Designing a minibinder against a DUF2845 domain

The binder covers a stretch of strands and loops on a DUF2845 domain-containing protein from an uncultured Desulfobacter species, a surface that mixes hydrophobic and charged side chains. All structures and outcomes here come from calculation, with none measured in the laboratory.

Target sequence: MRSYVNTYAFRCGDGKRNLASEGQHKYQILKDCGPPVSKEIVGVDESRGVYRIVEEWLYIINERGSKQMYLIKFDDKGIAVKIDWLGKQI

Starting binder, 72 residues: MTEEERREIERILREGYERFKRRSPIAERMLRERLRNLRNGAYDGMSFEGMRRGALRRLATLEIVADFEANQ

In silico complex, binder last:
Amino acid sequence: MRSYVNTYAFRCGDGKRNLASEGQHKYQILKDCGPPVSKEIVGVDESRGVYRIVEEWLYIINERGSKQMYLIKFDDKGIAVKIDWLGKQI
Amino acid sequence: MTEEERREIERILREGYERFKRRSPIAERMLRERLRNLRNGAYDGMSFEGMRRGALRRLATLEIVADFEANQ
Repeated sequence: MRSYVNTYAFRCGDGKRNLASEGQHKYQILKDCGPPVSKEIVGVDESRGVYRIVEEWLYIINERGSKQMYLIKFDDKGIAVKIDWLGKQI
Repeated sequence: MTEEERREIERILREGYERFKRRSPIAERMLRERLRNLRNGAYDGMSFEGMRRGALRRLATLEIVADFEANQ
């Protein structure tokens, strides 16, 4: 389970004072963590109801001199339904 | 989206990834997840143009992930 470890939450923002966590709306995360290094909108057709994940954001966060990579997946209501730790750089 | 259009999206993803491919198990898993979801109909309600733009964006994300792993 090394590559797709659900991490539930991660610290972000100035001084790591804020927490990005599952259940938060994407605009709260944007306000608290700033812009992601990449974001992808994968679907907008809500009339079909077939999309499980419609938007994904990639964050690279410096933690104690090490860079950590997190992927946040959002549902069609903008709620973070999954946060995965993808790995670190030393 | 038609079956032919879905196959075209798969081709875009596979060929785009091959052009920048680096050893990155994480990026490869993310690609396979997208292809599986595409094949399973998770995006059948999307327009072809929307999926084409999404595929190009996914490739950009995959490149970032692969570069991150390569720079360990």

Every swap is made in the binder, and each trial builds on, and is compared with, the current lead, the best design so far.

Problem: What follows from Met30 to Leu in helix 2, with Tyr43 to Ile in a loop?

Solution: Predicted affinity holds about level, and neither swap is kept. Met30 rests against target Tyr4 and makes a backbone hydrogen bond with it, whereas leucine only grazes target Leu71 and Leu86. Ile43 retains tyrosine's contact with target Val42 and adds Gly43, so losses and gains may cancel.

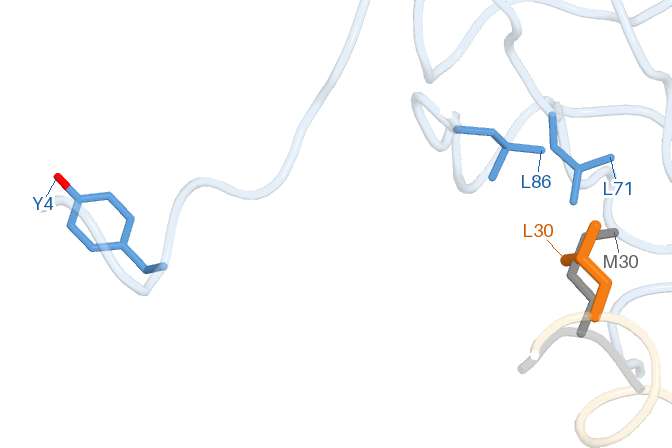
Met30 to Leu near target Tyr4, Leu71 and Leu86, with the old side chain gray, the new one orange and target residues blue. Each close-up shows one of several predicted models, with close polar atoms joined by dashes; some don't hold up in repeat predictions, and the text doesn't count them.

Problem: How do Arg58 to Glu and Asn71 to Asp, both in helix 3, fare?

Solution: Predicted affinity falls sharply, and no reliable pose emerges. Arg58 forms salt bridges with target Glu40 and Glu56, so an acid here would probably be repelled. Asn71 only brushes target Gln89, making it the less likely cause.

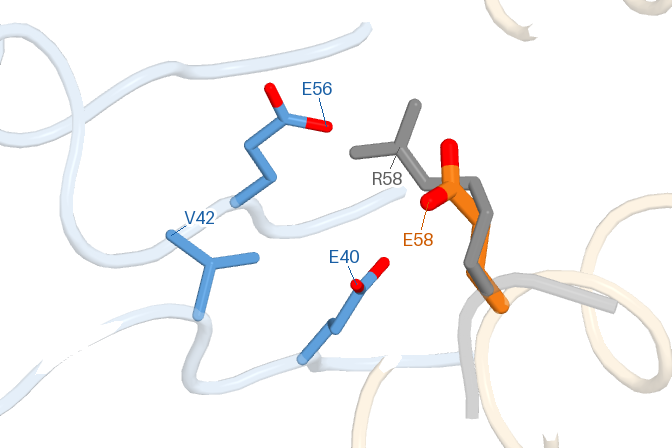
Arg58 to Glu, overlaid on the earlier pose, beside target Glu40 and Glu56.

Problem: What if Ile26 in helix 2 and Met46 in the loop both become Phe?

Solution: The pair is expected to hurt. Ile26 leans on target Leu86, while Met46 lies against target Gly43 and Tyr51. Rigid rings may fit these places poorly, but the variant's placement is too uncertain to say.

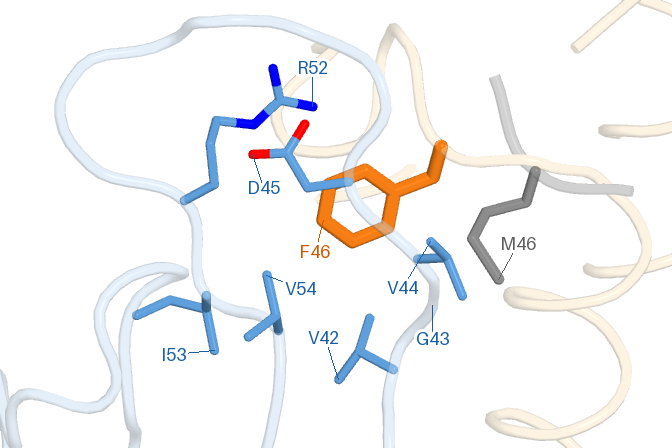
Met46 to Phe near target Val42, Gly43, Val44 and Asp45.

Problem: What comes of Met30 to Ile with Met46 to Ile?

Solution: By the model, this design is less likely to bind. The flexible methionines reach target Tyr4 and Tyr51, respectively. Isoleucine is shorter and branches near the backbone, which could spoil either contact, though no dependable pose confirms this.

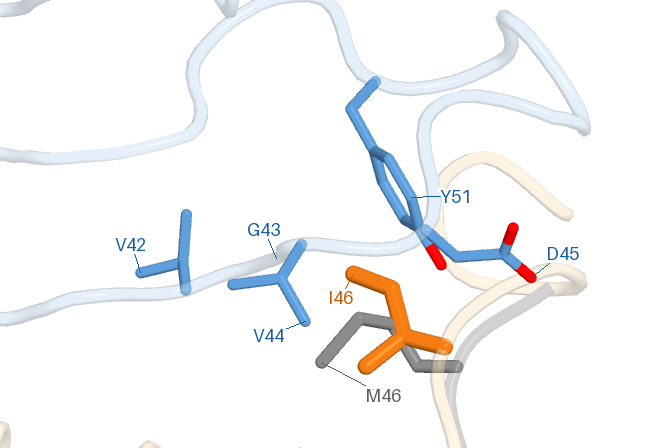
Met46 to Ile, overlaid on the earlier pose, near target Gly43 and Tyr51.

Problem: In helix 2, what do Glu33 to Asp and Arg34 to Glu do?

Solution: Predicted affinity falls, and the pose becomes uncertain. Glu33 pairs with target Lys73, and Arg34 with target Glu40. Shortening the first may weaken its salt bridge, while reversing the second would put like charges together.

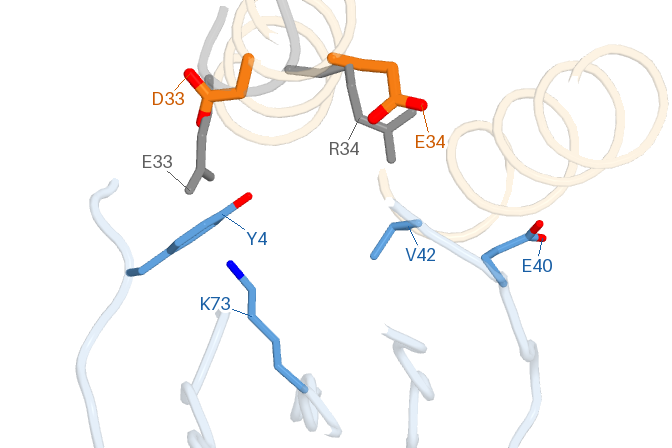
Glu33 to Asp and Arg34 to Glu, with target Tyr4, Glu40, Val42 and Lys73.

Problem: How does Met30 to Phe work alongside Tyr43 to Leu?

Solution: These swaps are expected to hurt, and the current lead stands. The original residues meet target Tyr4 and Val42, respectively. Since an aliphatic residue at 43 was tolerated earlier, the bulky ring at 30 is a plausible cause, but the new contacts cannot be established.

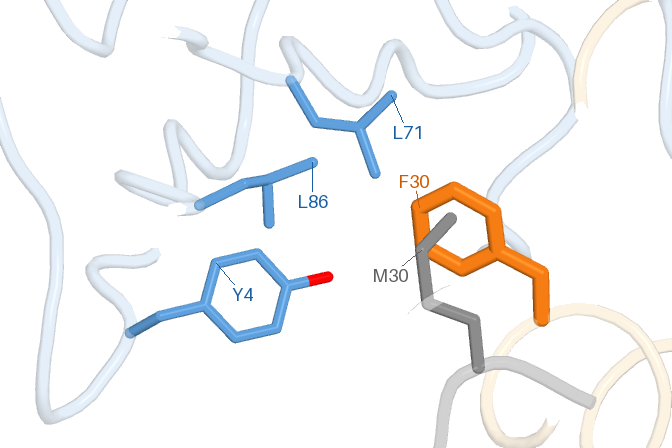
Met30 to Phe among target Tyr4, Leu71 and Leu86.

Problem: What happens with Gly45 to Pro in the loop and Phe68 to Asn in helix 3?

Solution: Predicted affinity rises, and this becomes the current lead. Position 45 loses its backbone hydrogen bond to target Tyr51. Asn68 gives up the ring's contacts with target Gly87 through Gln89, but stays against Ile60 and Met69 and hydrogen bonds to the Lys67 backbone. The binder shifts, bringing its Ile26 against target Gly87 and its Thr61 more snugly against target Ser38. Proline may stiffen the loop, though neither swap can take sole credit.

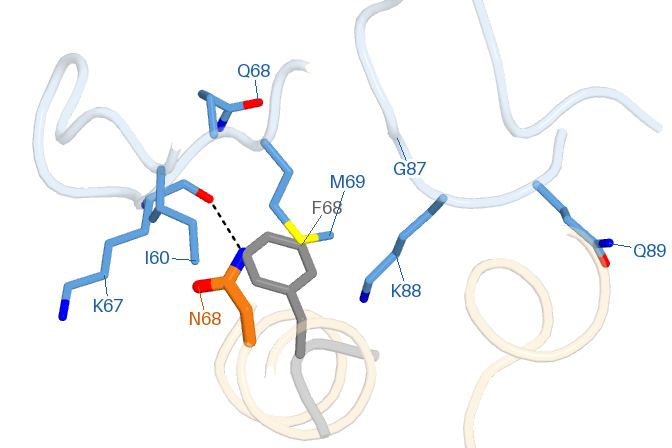
Phe68 to Asn beside target Ile60, Lys67, Met69 and Gln89.

Problem: What is the effect of Tyr43 to Asn with Gln72 to His at the binder's end?

Solution: The model makes binding far less likely and finds no convincing pose. Tyr43 covers target Val42, a hydrophobic contact that small, polar asparagine would probably serve poorly. Gln72 hydrogen bonds to the backbone of target Lys67, which histidine may not reach in the same way.

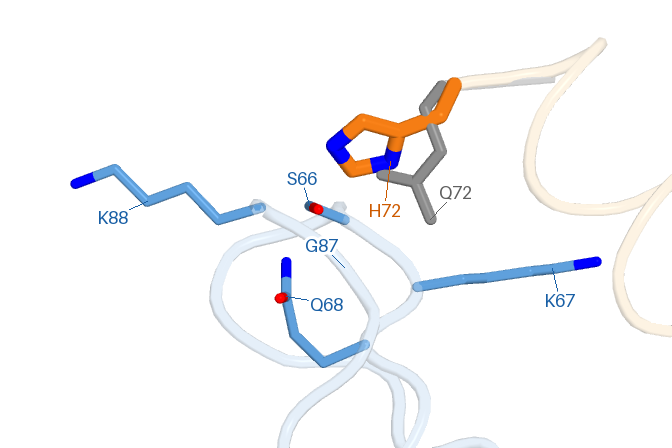
Gln72 to His near target Ser66, Lys67 and Gln68.

Problem: How do Arg29 to Leu in helix 2 and Ala42 to Gly in the loop turn out?

Solution: Predicted affinity drops steeply, leaving the pose unresolved. Arg29 hydrogen bonds to target Ser3 and lies along Tyr4; leucine's side chain cannot make that bond. Ala42 touches target Gly43 and pairs backbone to backbone with Val44, an arrangement that flexible glycine might loosen.

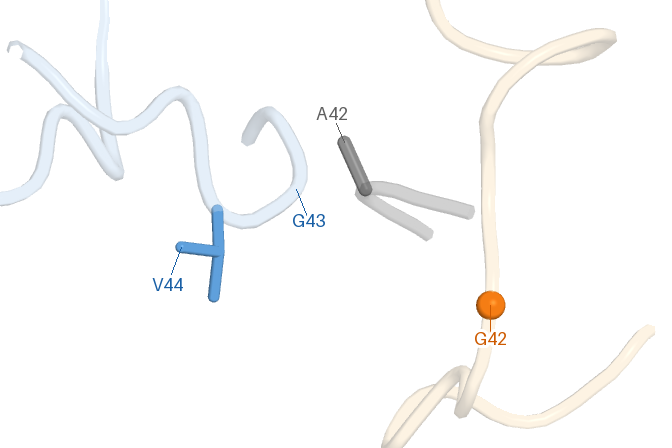
Ala42 to Gly, overlaid on the earlier pose, beside target Gly43 and Val44.

Problem: What about Arg29 to Lys, with Asn68 back to Phe?

Solution: Predicted affinity hardly moves, so the current lead stays. Lys29 keeps the contact with target Tyr4 but loses the bond to Ser3. Phe68 again spreads from target Ile60 and Met69 to Gln89, while the pose shifts and binder Ile26 leaves target Gly87. Asparagine at 68 therefore seems dispensable, at least alongside Lys29.

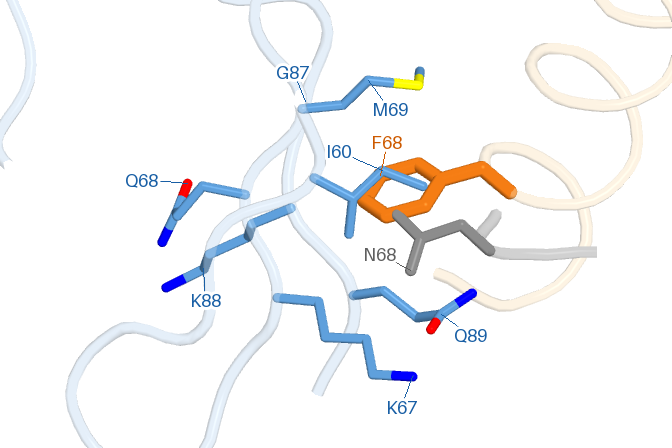
Asn68 to Phe against target Ile60, Met69, Gly87 and Gln89.

Problem: What does Pro25 to Ser, in helix 2, do alone?

Solution: It is expected to hurt. Proline sits against target Gln89, whereas serine only skims target Met1 and Ser3. The ring probably supplies useful contact, and its rigidity may help position the helix.

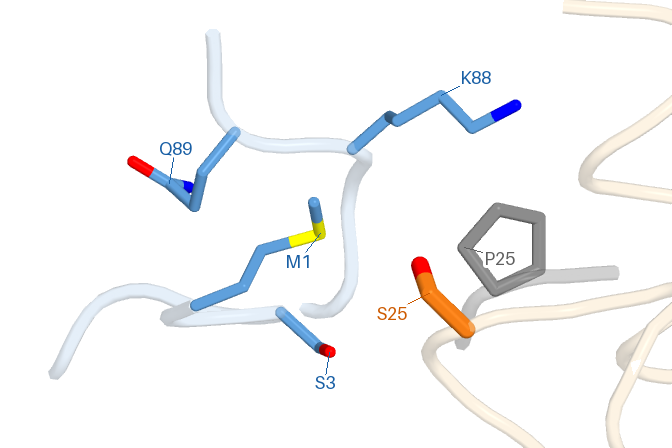
Pro25 to Ser, with target Met1, Ser3 and Gln89.

Problem: How does the design respond to Glu33 to Gln and Met46 to Trp?

Solution: Binding becomes less likely, by the model, with no settled pose. Glutamine removes the charge that pairs with target Lys73. Met46 now only brushes target Ile41, and a large ring may be hard to accommodate there. Either swap could be responsible.

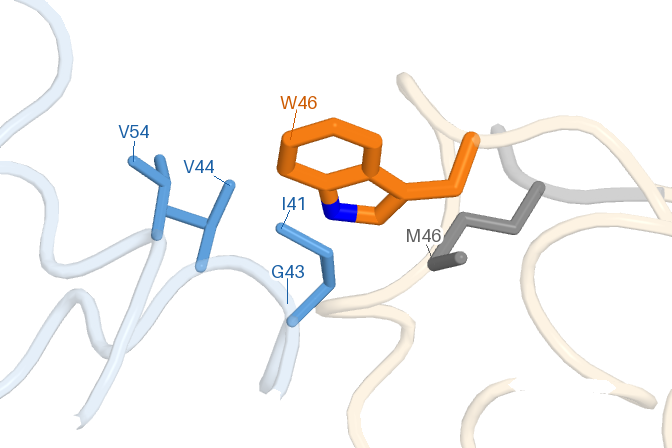
Met46 to Trp near target Ile41, Gly43 and Val44.

Problem: What if loop neighbors Ala42 and Tyr43 both become Trp?

Solution: Predicted affinity falls. Trp42 reaches target Arg52 but gives up alanine's contact with Gly43 and backbone bond to Val44. Trp43 loses target Val42 and finds no lasting partner. The added bulk appears to unseat the loop, which a new contact between binder Met30 and target Leu71 does not offset.

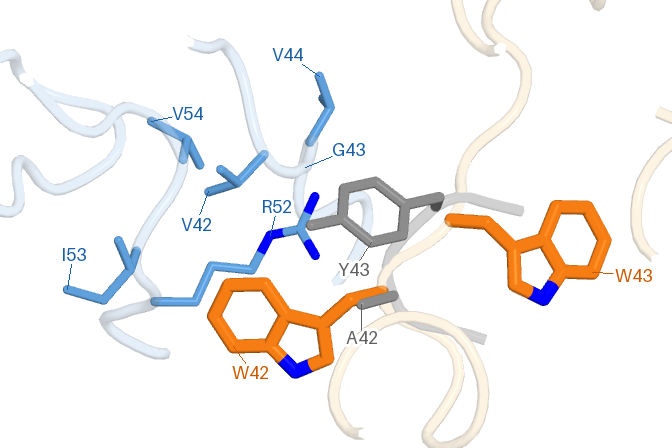
Ala42 to Trp and Tyr43 to Trp, near target Val42, Val44 and Arg52.

Problem: What results from Ile26 to Phe with Gln72 to Met?

Solution: The pair is expected to hurt badly, and the model cannot place the binder reliably. Ile26 fits against target Leu86 and Gly87, where a ring may crowd. Methionine lacks the amide with which Gln72 can bond to the target Lys67 backbone. Both positions have figured in earlier setbacks, always with another swap.

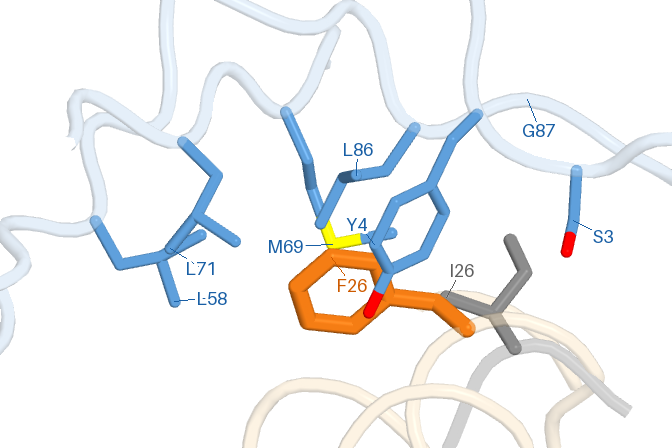
Ile26 to Phe, overlaid on the earlier pose, near target Tyr4, Leu86 and Gly87.

Problem: How do Asn37 to Leu in helix 2 and Gly54 to Ala in helix 3 fare?

Solution: By the model, binding is more likely, and both swaps carry forward. Position 37 has no consistent target contact before or after, and position 54 still only grazes target Glu40. Contacts do not explain the gain, but both new residues favor helices and may steady the fold.

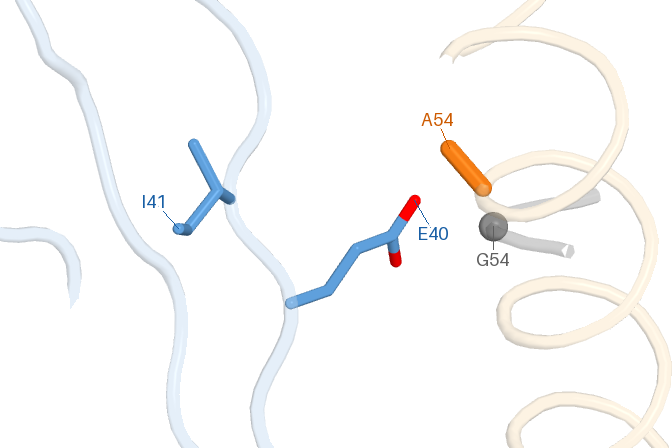
Gly54 to Ala near target Glu40 and Ile41.

Problem: What follows from Met46 to Asp, with Leu56 to Gln in helix 3?

Solution: Predicted affinity rises, giving a new current lead. Met46 only brushes target Gly43, and neither Asp46 nor either residue at 56 holds onto the target. Elsewhere, binder Met30 and Glu33 engage target Tyr4, and binder Arg34 gains a salt bridge to target Glu56. Polar residues may suit these apparently exposed sites and help indirectly.

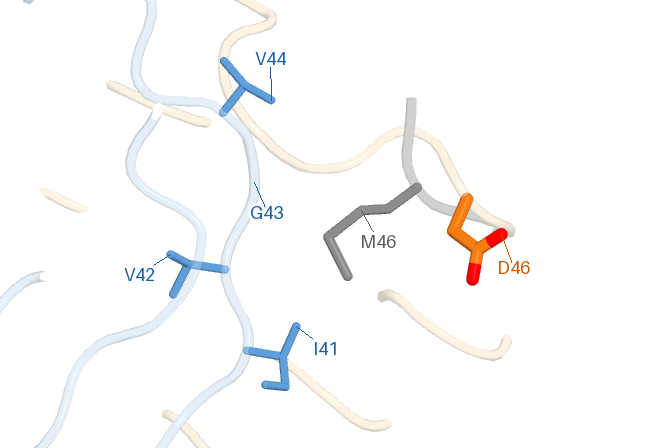
Met46 to Asp near target Ile41, Val42, Gly43 and Val44.

Problem: What does Arg58 to His do alone?

Solution: The swap is expected to help and joins the current lead. Arginine's salt bridges to target Glu40 and Glu56 give way to a hydrogen bond and close contact with Glu40, while binder Glu33 loses its bond to target Tyr4. With binder Arg34 already serving the acidic patch, a compact hydrogen bond donor may be enough. Unlike the glutamate tried earlier, histidine adds no negative charge.

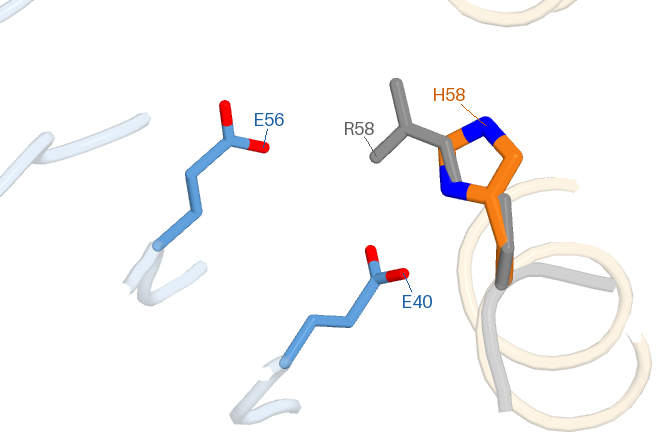
Arg58 to His beside target Glu40 and Glu56.

Problem: What is the result of Thr61 to Tyr in helix 3?

Solution: Predicted affinity falls a long way, and no trustworthy pose remains. Thr61 nestles against target Ser38 and hydrogen bonds to both Ser38 and Glu40. Tyrosine also carries a hydroxyl, but at the end of a large ring, so it probably misses those partners and crowds the interface.

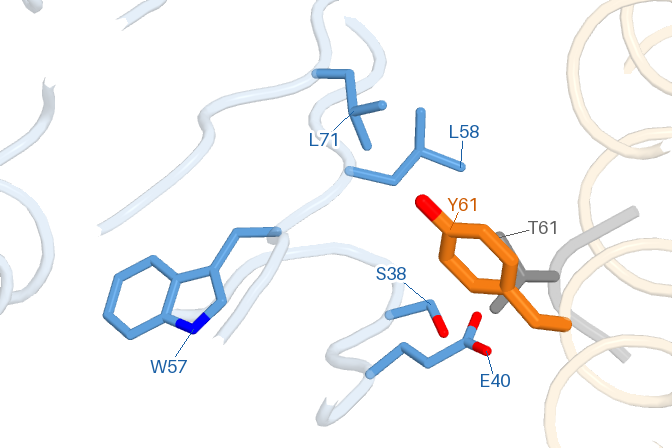
Thr61 to Tyr near target Ser38, Glu40 and Leu58.

Problem: What do Met51 to Leu and Ala60 to Lys, both in helix 3, change?

Solution: Predicted affinity is about the same, and neither swap is adopted. Neither position makes lasting target contact, before or after. Binder Ala42 loses its backbone bond to target Val44, with no evident net cost.

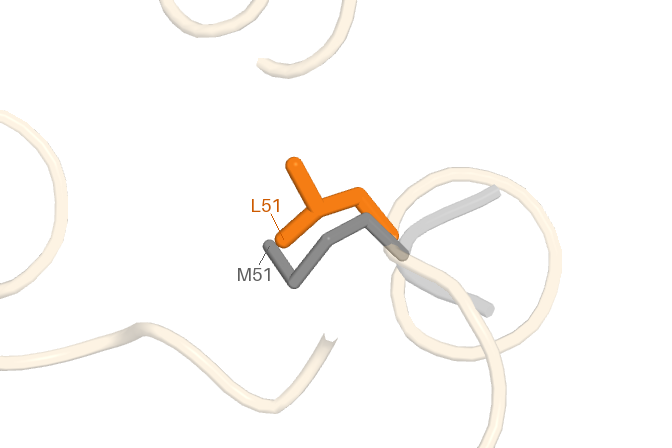
Met51 to Leu, with no target residue close enough to be drawn.

The best design overall carries Leu37, Pro45, Asp46, Ala54, Gln56, His58 and Asn68. By the model it is far more likely to bind than the starting design, and its interface is predicted with confidence.

Final binder: MTEEERREIERILREGYERFKRRSPIAERMLRERLRLLRNGAYDPDSFEGMRRAAQRHLATLEIVADNEANQ

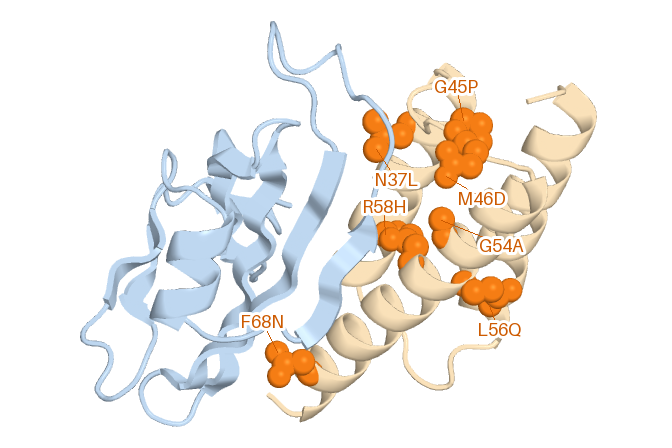
The final complex, with the target pale blue, the binder pale orange and side chains that differ from the start as orange spheres.

The predictions favor hydrogen bond donors and positive charge facing target Glu40, Glu56 and Ser38, supplied by binder Arg34, His58 and the small Thr61. They favor moderate hydrophobic side chains nearby, with binder Ile26 and Met30 on target Leu86, and binder Val65 on target Leu58 and Met69. A long basic residue at binder position 29 suits target Tyr4, and proline is preferred to serine at 25.

In the binder's loop, they favor Ala42 pairing with the target Val44 backbone and tyrosine, or perhaps isoleucine, covering target Val42 from position 43. Binder Leu37 also meets target Asp45 in the final model. At the binder's end, Asn68 and Gln72 bond to the target Lys67 backbone, although phenylalanine also appears workable at 68. Helix-forming or polar residues at the margins may help indirectly.

The predictions discourage acids at binder positions 34 and 58, large rings at 26, 30, 42, 46 and 61, and loss of the amide at 72. Of these warnings, only the one at 61 rests on a swap tried alone.